Q: Which surface does the binder cover on this target, a bacterial HicB family antitoxin from a type II toxin-antitoxin system?

Target: MSRTLSSLRYAILISYSEIDQGWLADVPDLAHCTAFGHSPREALDELERALAAWMQAAKNESKPIPEPRARFDIDQR

Starting binder: NLLSLIAAALGLAGLAGANPSEMSPEEYEEYKRKLRERMRVYRSKSDEYDELVMEALVEFIADFPNASEAVAMINVKNMIRKKRREEARRKAAQ

This is the structural model for those sequences.
């Protein structure tokens, strides 16, 4: 029923931000789908909210939902 | 309407009601180019934080022009943090 990170098989990038003193989480395949928390777990919880908002925005524009295609390359960033 | 708020802040009366699904690819790229051009002007008049806020909003609304403010801000507030991190990494690499 609900569309969640675990049900959609997107890659997720979680990384520490020294400037924000906390953790950024984002879904590379979904532009602007990013979240922040004071722990990796909190960042993922916030990413669920960000994903829900992203999906609603895409639906309002009748945009197709991108397929999961992202790969992480350690030297890329 | 978030697009209307951005248009007012950037002096772009014609952006309200834009719908990317109704634009040709060429029209959509021109629309995005106009947003970026106006953002350049906005940056010259604003402090760094206001720049980052407006930049994130413009980027989000360029892809989701009809998003409500509430929906957009859930994503935009975190886009600002990502932009700050990217800026810091770029400066550290100089």

A: It covers a target helix bearing A50, A53, W54, A57 and E61, loops bearing I19, D20, H32 and K63, and strands bearing S17, L24, D26, T34 and F36. Nothing here has been made or tested; structures and outcomes alike are computed.

Q: Substituted positions are always the binder's, and their contact partners the target's. Each design builds on the incumbent, the best so far. Take F to R at position 60, D to Q at 63, N to D at 75 and N to L at 78. F60 and D63 touch target H32, D63 pairs with K63, and both asparagines hydrogen-bond to target backbone. Is binding expected to rise or fall?

A: Fall, most likely. The binder has no reliable predicted placement, and no single substitution can be blamed.

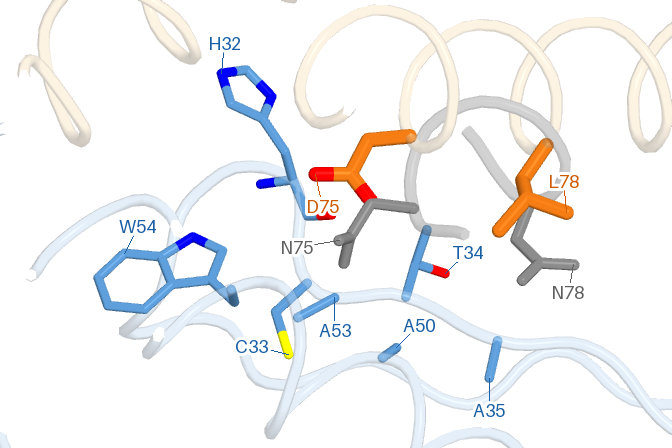
N to L at 78 and N to D at 75 near target H32, T34 and A50, with old side chains gray, new ones orange and target residues blue. Here and below, any dashes link polar atoms that lie close in one sampled model; only those that persist from model to model count as bonds in the text.

Q: I'm worried about N to W at position 75, where asparagine bonds to the backbone of target H32 and A50. Should I be?

A: Yes, binding is predicted to worsen, and the docking becomes uncertain. Tryptophan may be too bulky for this spot.

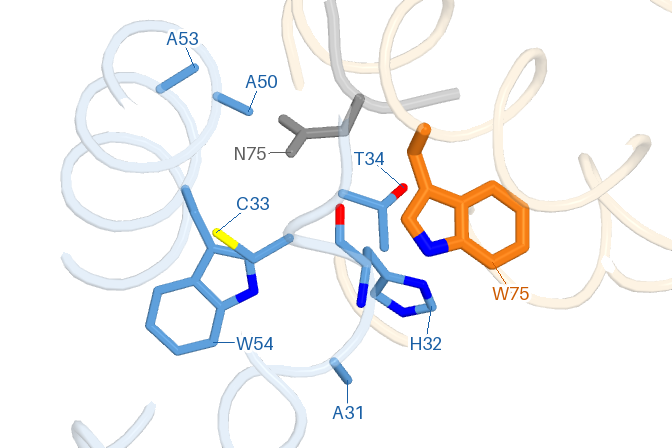
N to W at 75, near target H32, A50 and W54.

Q: R85 hydrogen-bonds to target S15 and lies against S17 and L24. I claim R to E at position 85 improves predicted binding. Agree?

A: Disagree; it's predicted to be about equal. Glutamate keeps the S17 and L24 contacts and bonds to S17 and the E18 backbone, while backbone bonds to H32 disappear elsewhere. This site seems to accept either charge.

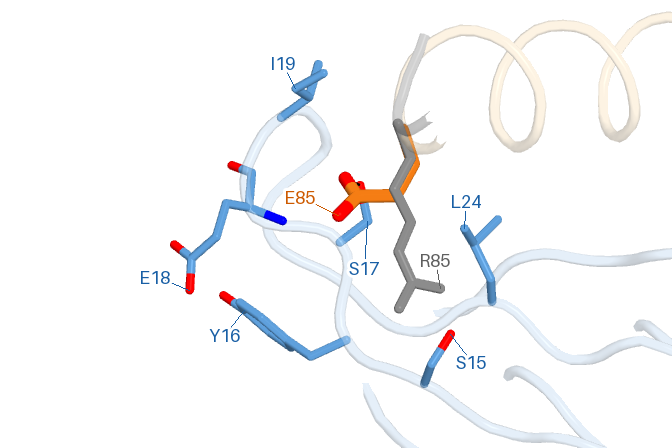
R to E at 85, near target S15, S17, E18 and L24.

Q: Consider P to K at position 20, D to E at 63, F to K at 64 and R to Y at 85. Binder P20 grazes target E61, D63 holds H32 and K63, F64 covers W54, A57 and A58, and R85 bonds to S15. Is predicted binding higher or lower?

A: The prediction is lower, with no dependable pose. Lysine on the nonpolar patch under F64 is a plausible culprit, though it isn't isolated.

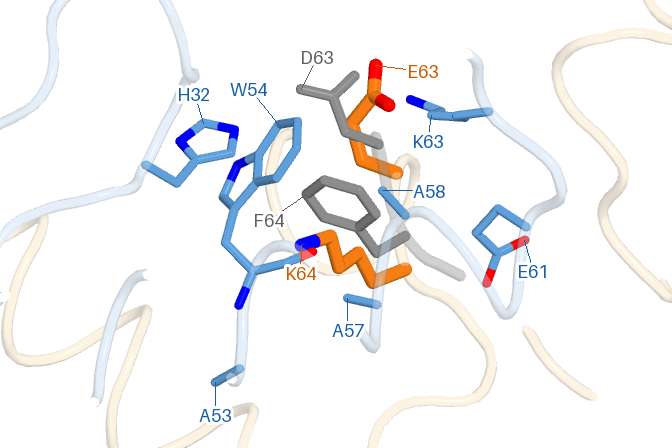
F to K at 64 and D to E at 63, near target H32, W54 and K63.

Q: Could S to E at position 46 wreck predicted binding? That loop serine has no lasting target contact.

A: No, predicted binding stays about the same. Glutamate also stays clear of the target, though binder R84 loses its salt bridge to D20.

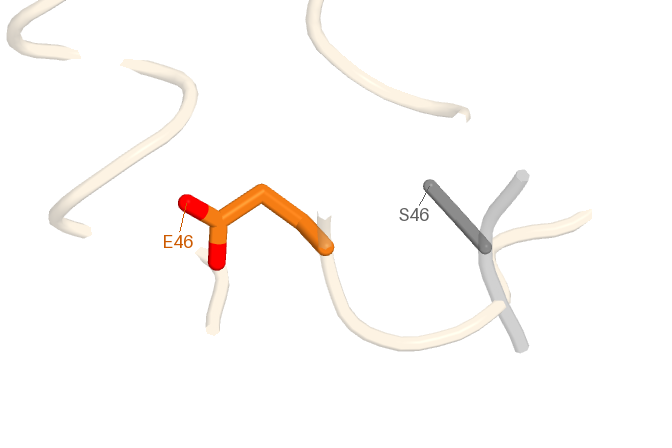
S to E at 46, with no target residue close enough to draw.

Q: M79 rests against target H32. My claim is that M to L at position 79 gives better predicted binding.

A: Disagree; it's predicted to bind worse, without a trustworthy pose. Flexible methionine may fit against the histidine ring in a way branched leucine cannot.

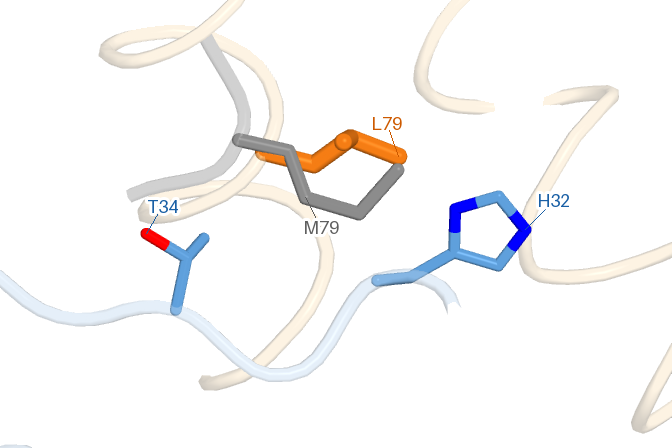
M to L at 79, near target H32 and T34.

Q: What about Y to Q at position 28, N to I at 78 and R to Y at 81? Y28 brushes target K63, N78 bonds to the T34 backbone, and R81 lies across D20, L24 and F36. Does modelled binding go up or down?

A: Down, most likely. The complex is too uncertain to show which substitution is responsible.

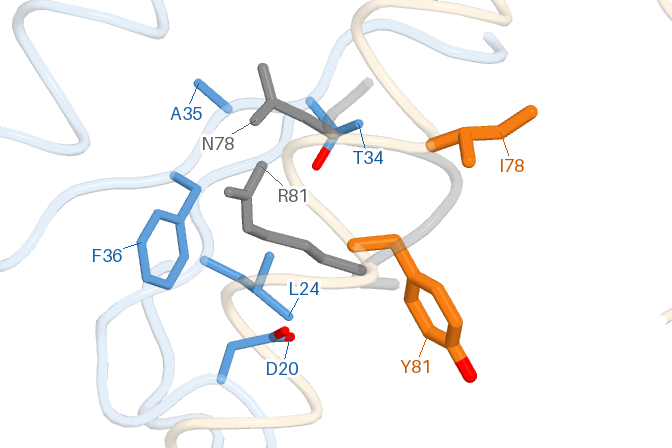
N to I at 78 and R to Y at 81, near target D20, L24, T34 and F36.

Q: Should I worry about P to K at position 65, A to H at 67, V to Y at 71 and R to F at 81? P65 touches target E61, A67 skims A57 and E61, V71 meets A53, and R81 covers L24 and F36.

A: Yes, predicted binding drops, and no clear pose emerges. Losing proline could loosen the binder's loop, but that is a guess.

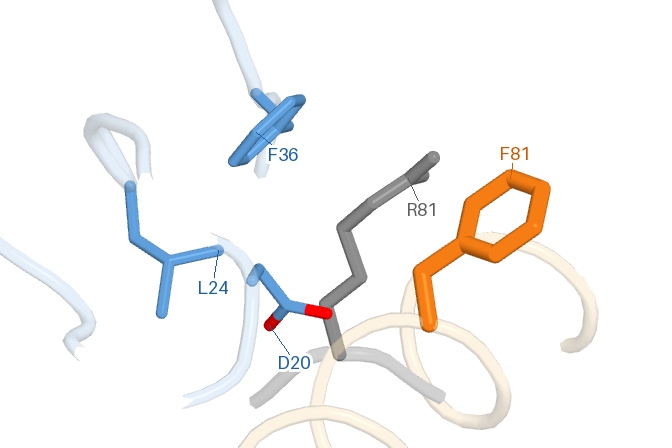
R to F at 81, near target D20, L24 and F36.

Q: I claim a gain from A to K at position 7, N to L at 75 and N to G at 78. A7 lacks steady contact, N75 bonds to the backbone of target H32 and A50, and N78 to that of T34.

A: Agree, it's predicted to bind far better and becomes the incumbent. L75 nestles against target A50, A53 and W54, G78 only grazes T34, and K7 stays away. Binder N66 gains a backbone bond to N60. Leucine probably suits this nonpolar patch, and glycine may allow a closer approach, but their contributions aren't separated.

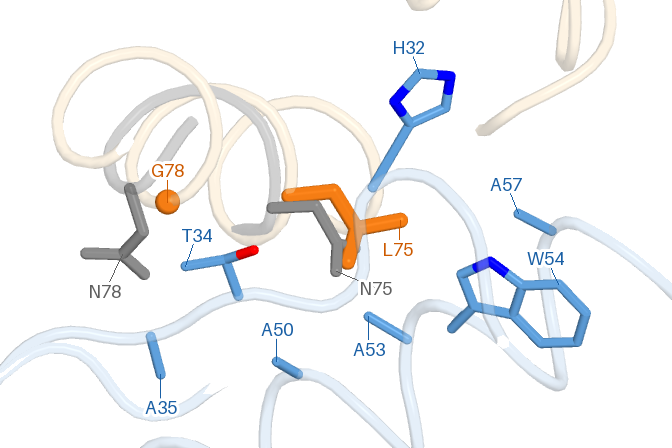
N to L at 75 and N to G at 78, near target T34, A50, A53 and W54.

Q: R84 now only brushes target I19 and D20. Would R to M at position 84 raise or reduce predicted binding?

A: Reduce it sharply, by prediction. Methionine brushes the same residues, and binder N66 loses its bond to N60. The local contacts don't explain so large a drop.

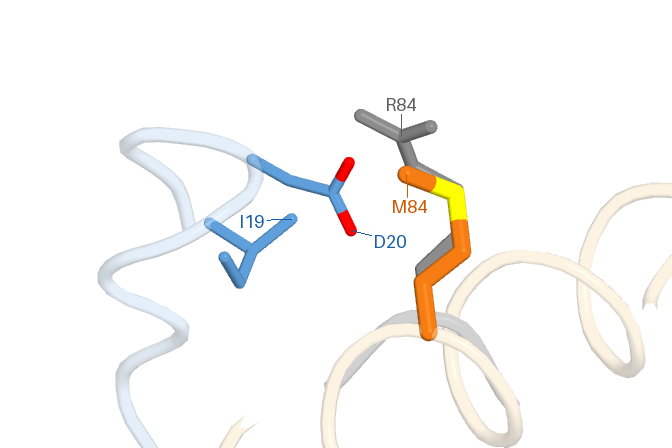
R to M at 84, near target I19 and D20.

Q: I'm uneasy about S to N at position 68, L to I at 75, K to L at 82 and R to I at 85. S68 skims target N60, L75 fills its patch, K82 pairs with D26, and R85 bonds to S15 and Y16. With reason?

A: Yes, predicted binding is far worse. I75 keeps only A53, and N68 makes glancing contacts. L82 and I85 both touch L24, but the salt bridge and hydrogen bonds are gone. Poorer packing and lost polar pairing could both contribute.

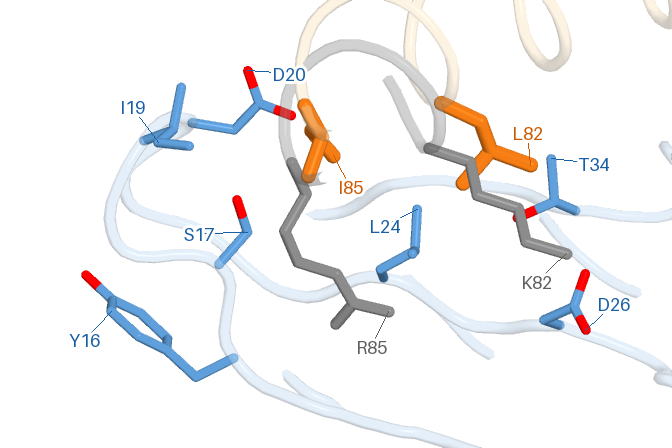
R to I at 85 and K to L at 82, near target D20, L24, D26 and T34.

Q: Suppose S to E at position 21, K to R at 34, L to I at 57 and R to E at 85. Of these, only R85 steadily contacts the target, along S15 to S17 and at L24. I say it's predicted to bind better.

A: Agree, predicted binding improves, making this the incumbent. E21 forms a salt bridge with target K63, E85 bonds to S17, and binder R34 and I57 stay off the interface. Since E85 alone was neutral earlier, the new charge pair is a plausible but unproven cause.

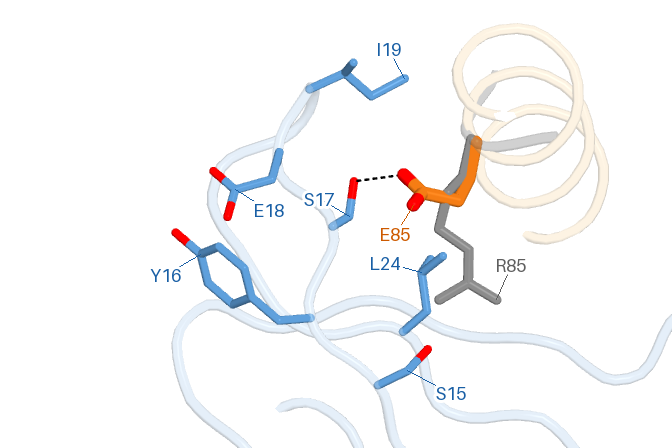
R to E at 85, near target S15, S17 and L24.

Q: Take E to D at position 21, F to Y at 60, F to D at 64 and V to F at 71. E21 pairs with target K63, F60 grazes H32, F64 covers W54, A57 and A58, and V71 meets A53, Q56 and A57. Which way is binding expected to go?

A: Far down, most likely, with no credible placement. Again a charge replaces F64 over nonpolar surface, though the other substitutions may share the blame.

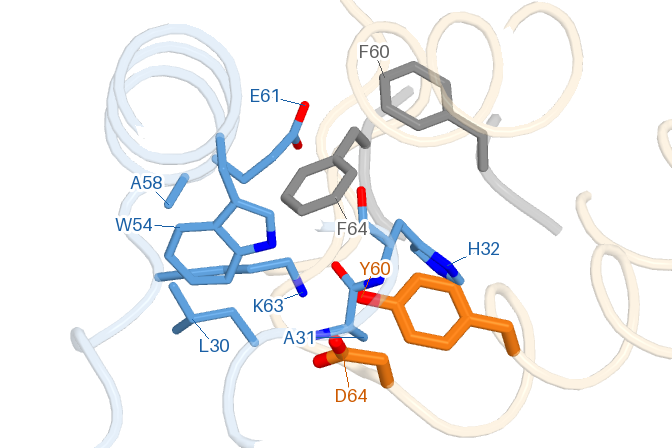
F to D at 64 and F to Y at 60, near target H32, W54 and A58.

Q: Might D to N at position 63, N to D at 66 and R to F at 81 hurt? D63 bonds to target H32, N66 to N60 and E61, and R81 pairs with D20.

A: Yes, weaker binding is predicted. N63 loses H32, D66 puts a negative charge beside E61, and F81 keeps the packing but not the salt bridge. Any of these could account for the predicted drop.

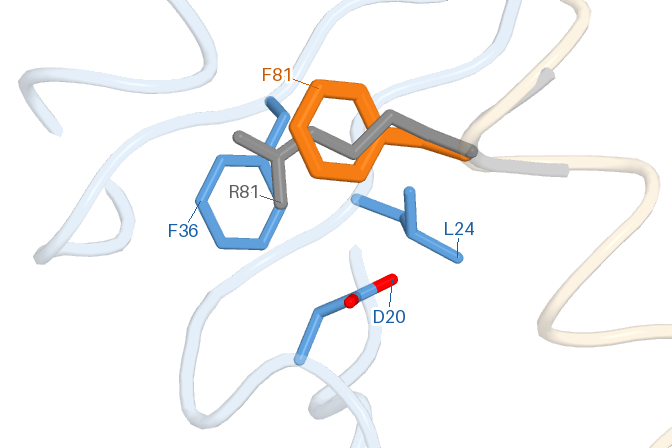
R to F at 81, near target D20, L24 and F36.

Q: I claim an improvement from N to H at position 66, A to V at 67, V to Y at 71 and A to F at 88. N66 bonds to target N60 and E61, A67 skims both, V71 meets A53, Q56 and A57, and A88 touches I19.

A: Disagree; the prediction is about equal, so the incumbent stays. H66 still bonds to E61, V67 reaches A57, Y71 keeps A53 and Q56, and F88 adds E18. Binder D63 loses some contact with H32 and K63, so gains and losses may cancel.

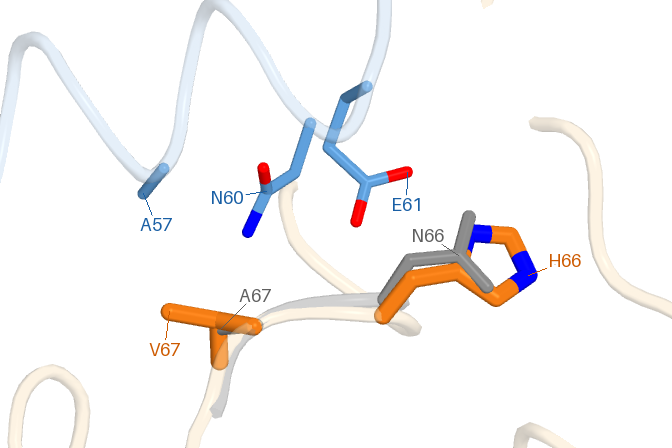
N to H at 66 and A to V at 67, near target A57, N60 and E61.

Q: Consider L to A at position 75, G to N at 78 and R to K at 84. L75 sits on target A50, A53 and W54, G78 grazes T34, and R84 now touches I19 and pairs with D20. Is computed binding stronger or weaker?

A: Much weaker, most likely. A75 and K84 hold no steady contact, while N78 regains its T34 backbone bond. That bond apparently cannot make up for the losses, which include leucine's packing.

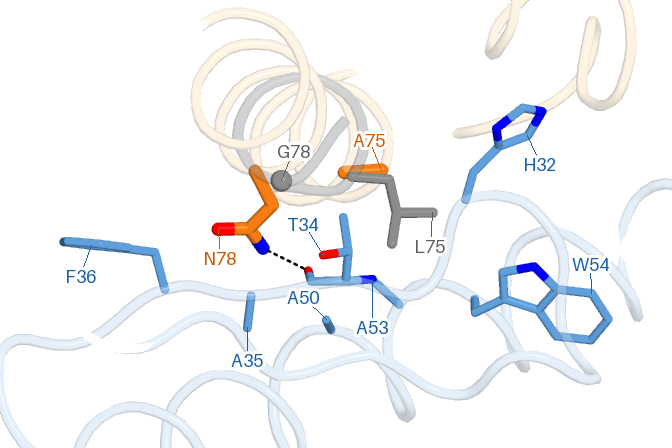
L to A at 75 and G to N at 78, near target T34, A50, A53 and W54.

Q: I'm worried about R to S at position 84, given arginine's contact with target I19 and salt bridge to D20. Should I be?

A: No, it should enhance predicted binding, and it becomes the incumbent. Serine just brushes I19, while binder F60 settles against H32 and D63 loses its backbone bond to K63. The salt bridge seems dispensable. A small polar residue may suit this edge better than methionine, but the contacts don't establish why.

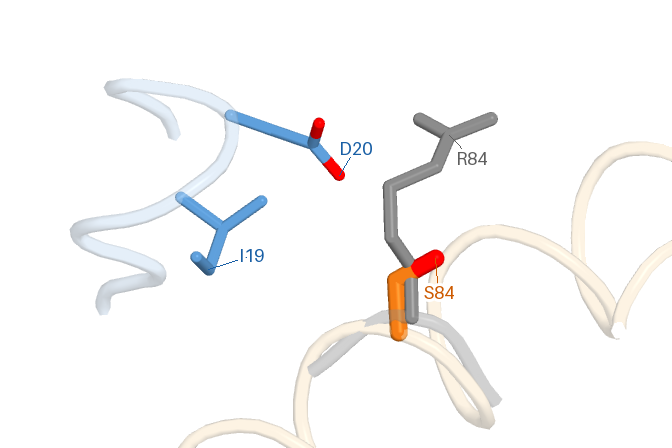
R to S at 84, near target I19 and D20.

Q: I claim better predicted binding from D to E at position 63, N to D at 66, A to V at 67 and E to R at 85. D63 holds target H32, N66 bonds to N60 and E61, A67 skims them, and E85 bonds to S17.

A: Disagree; it's predicted to bind far worse, with no reliable pose. V67 and R85 have been tolerated before, so suspicion falls on the longer E63 and on D66 beside target E61.

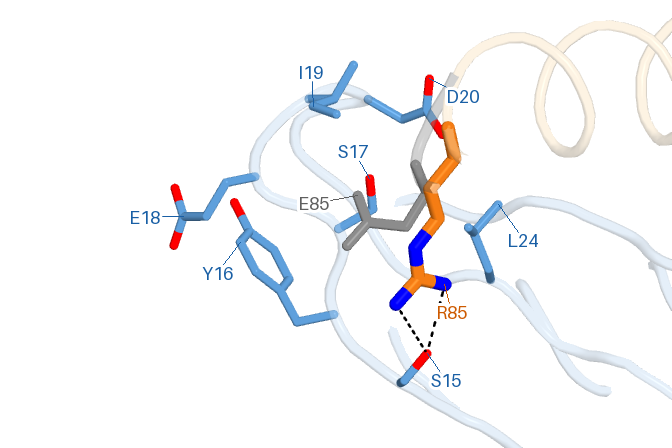
E to R at 85, near target S15, S17 and L24.

Q: Which design is best overall?

A: The one carrying K7, E21, R34, I57, L75, G78, S84 and E85. It is predicted to bind far better than the start, with a confidently modelled interface.

Final binder: NLLSLIKAALGLAGLAGANPEEMSPEEYEEYKRRLRERMRVYRSKSDEYDELVMEAIVEFIADFPNASEAVAMILVKGMIRKKSEEEARRKAAQ

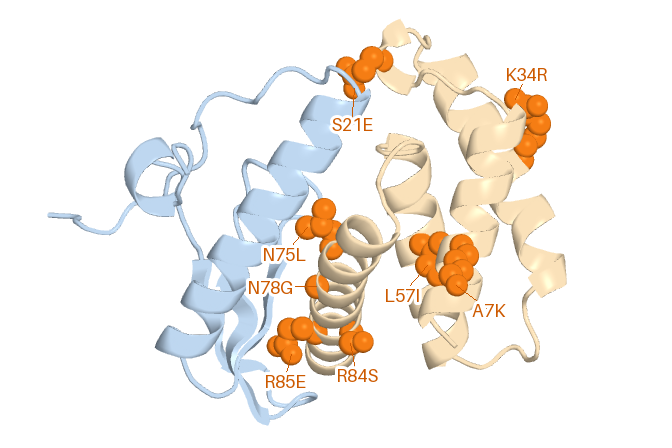
The final complex, with the target pale blue, the binder pale orange and side chains differing from the start as orange spheres.

Q: What does this target want from a binder?

A: The predictions favor a nonpolar center: leucine at 75 against target A50, A53 and W54, accompanied by glycine at 78, phenylalanine at 64 over W54, A57 and A58, and methionine at 79 against H32. Around it they favor matched polar partners: E21 for target K63, D63 for H32, a neutral hydrogen-bonding residue at 66 for E61, R81 for D20 and K82 for D26. Position 84 does best with serine, and 85 accepts glutamate or arginine.

They disfavor tryptophan at 75, leucine at 79 and methionine at 84, each seen alone. Charge at 64, aspartate at 66 and a shorter or beta-branched residue in place of L75 also look unfavorable, though only in combination with other substitutions.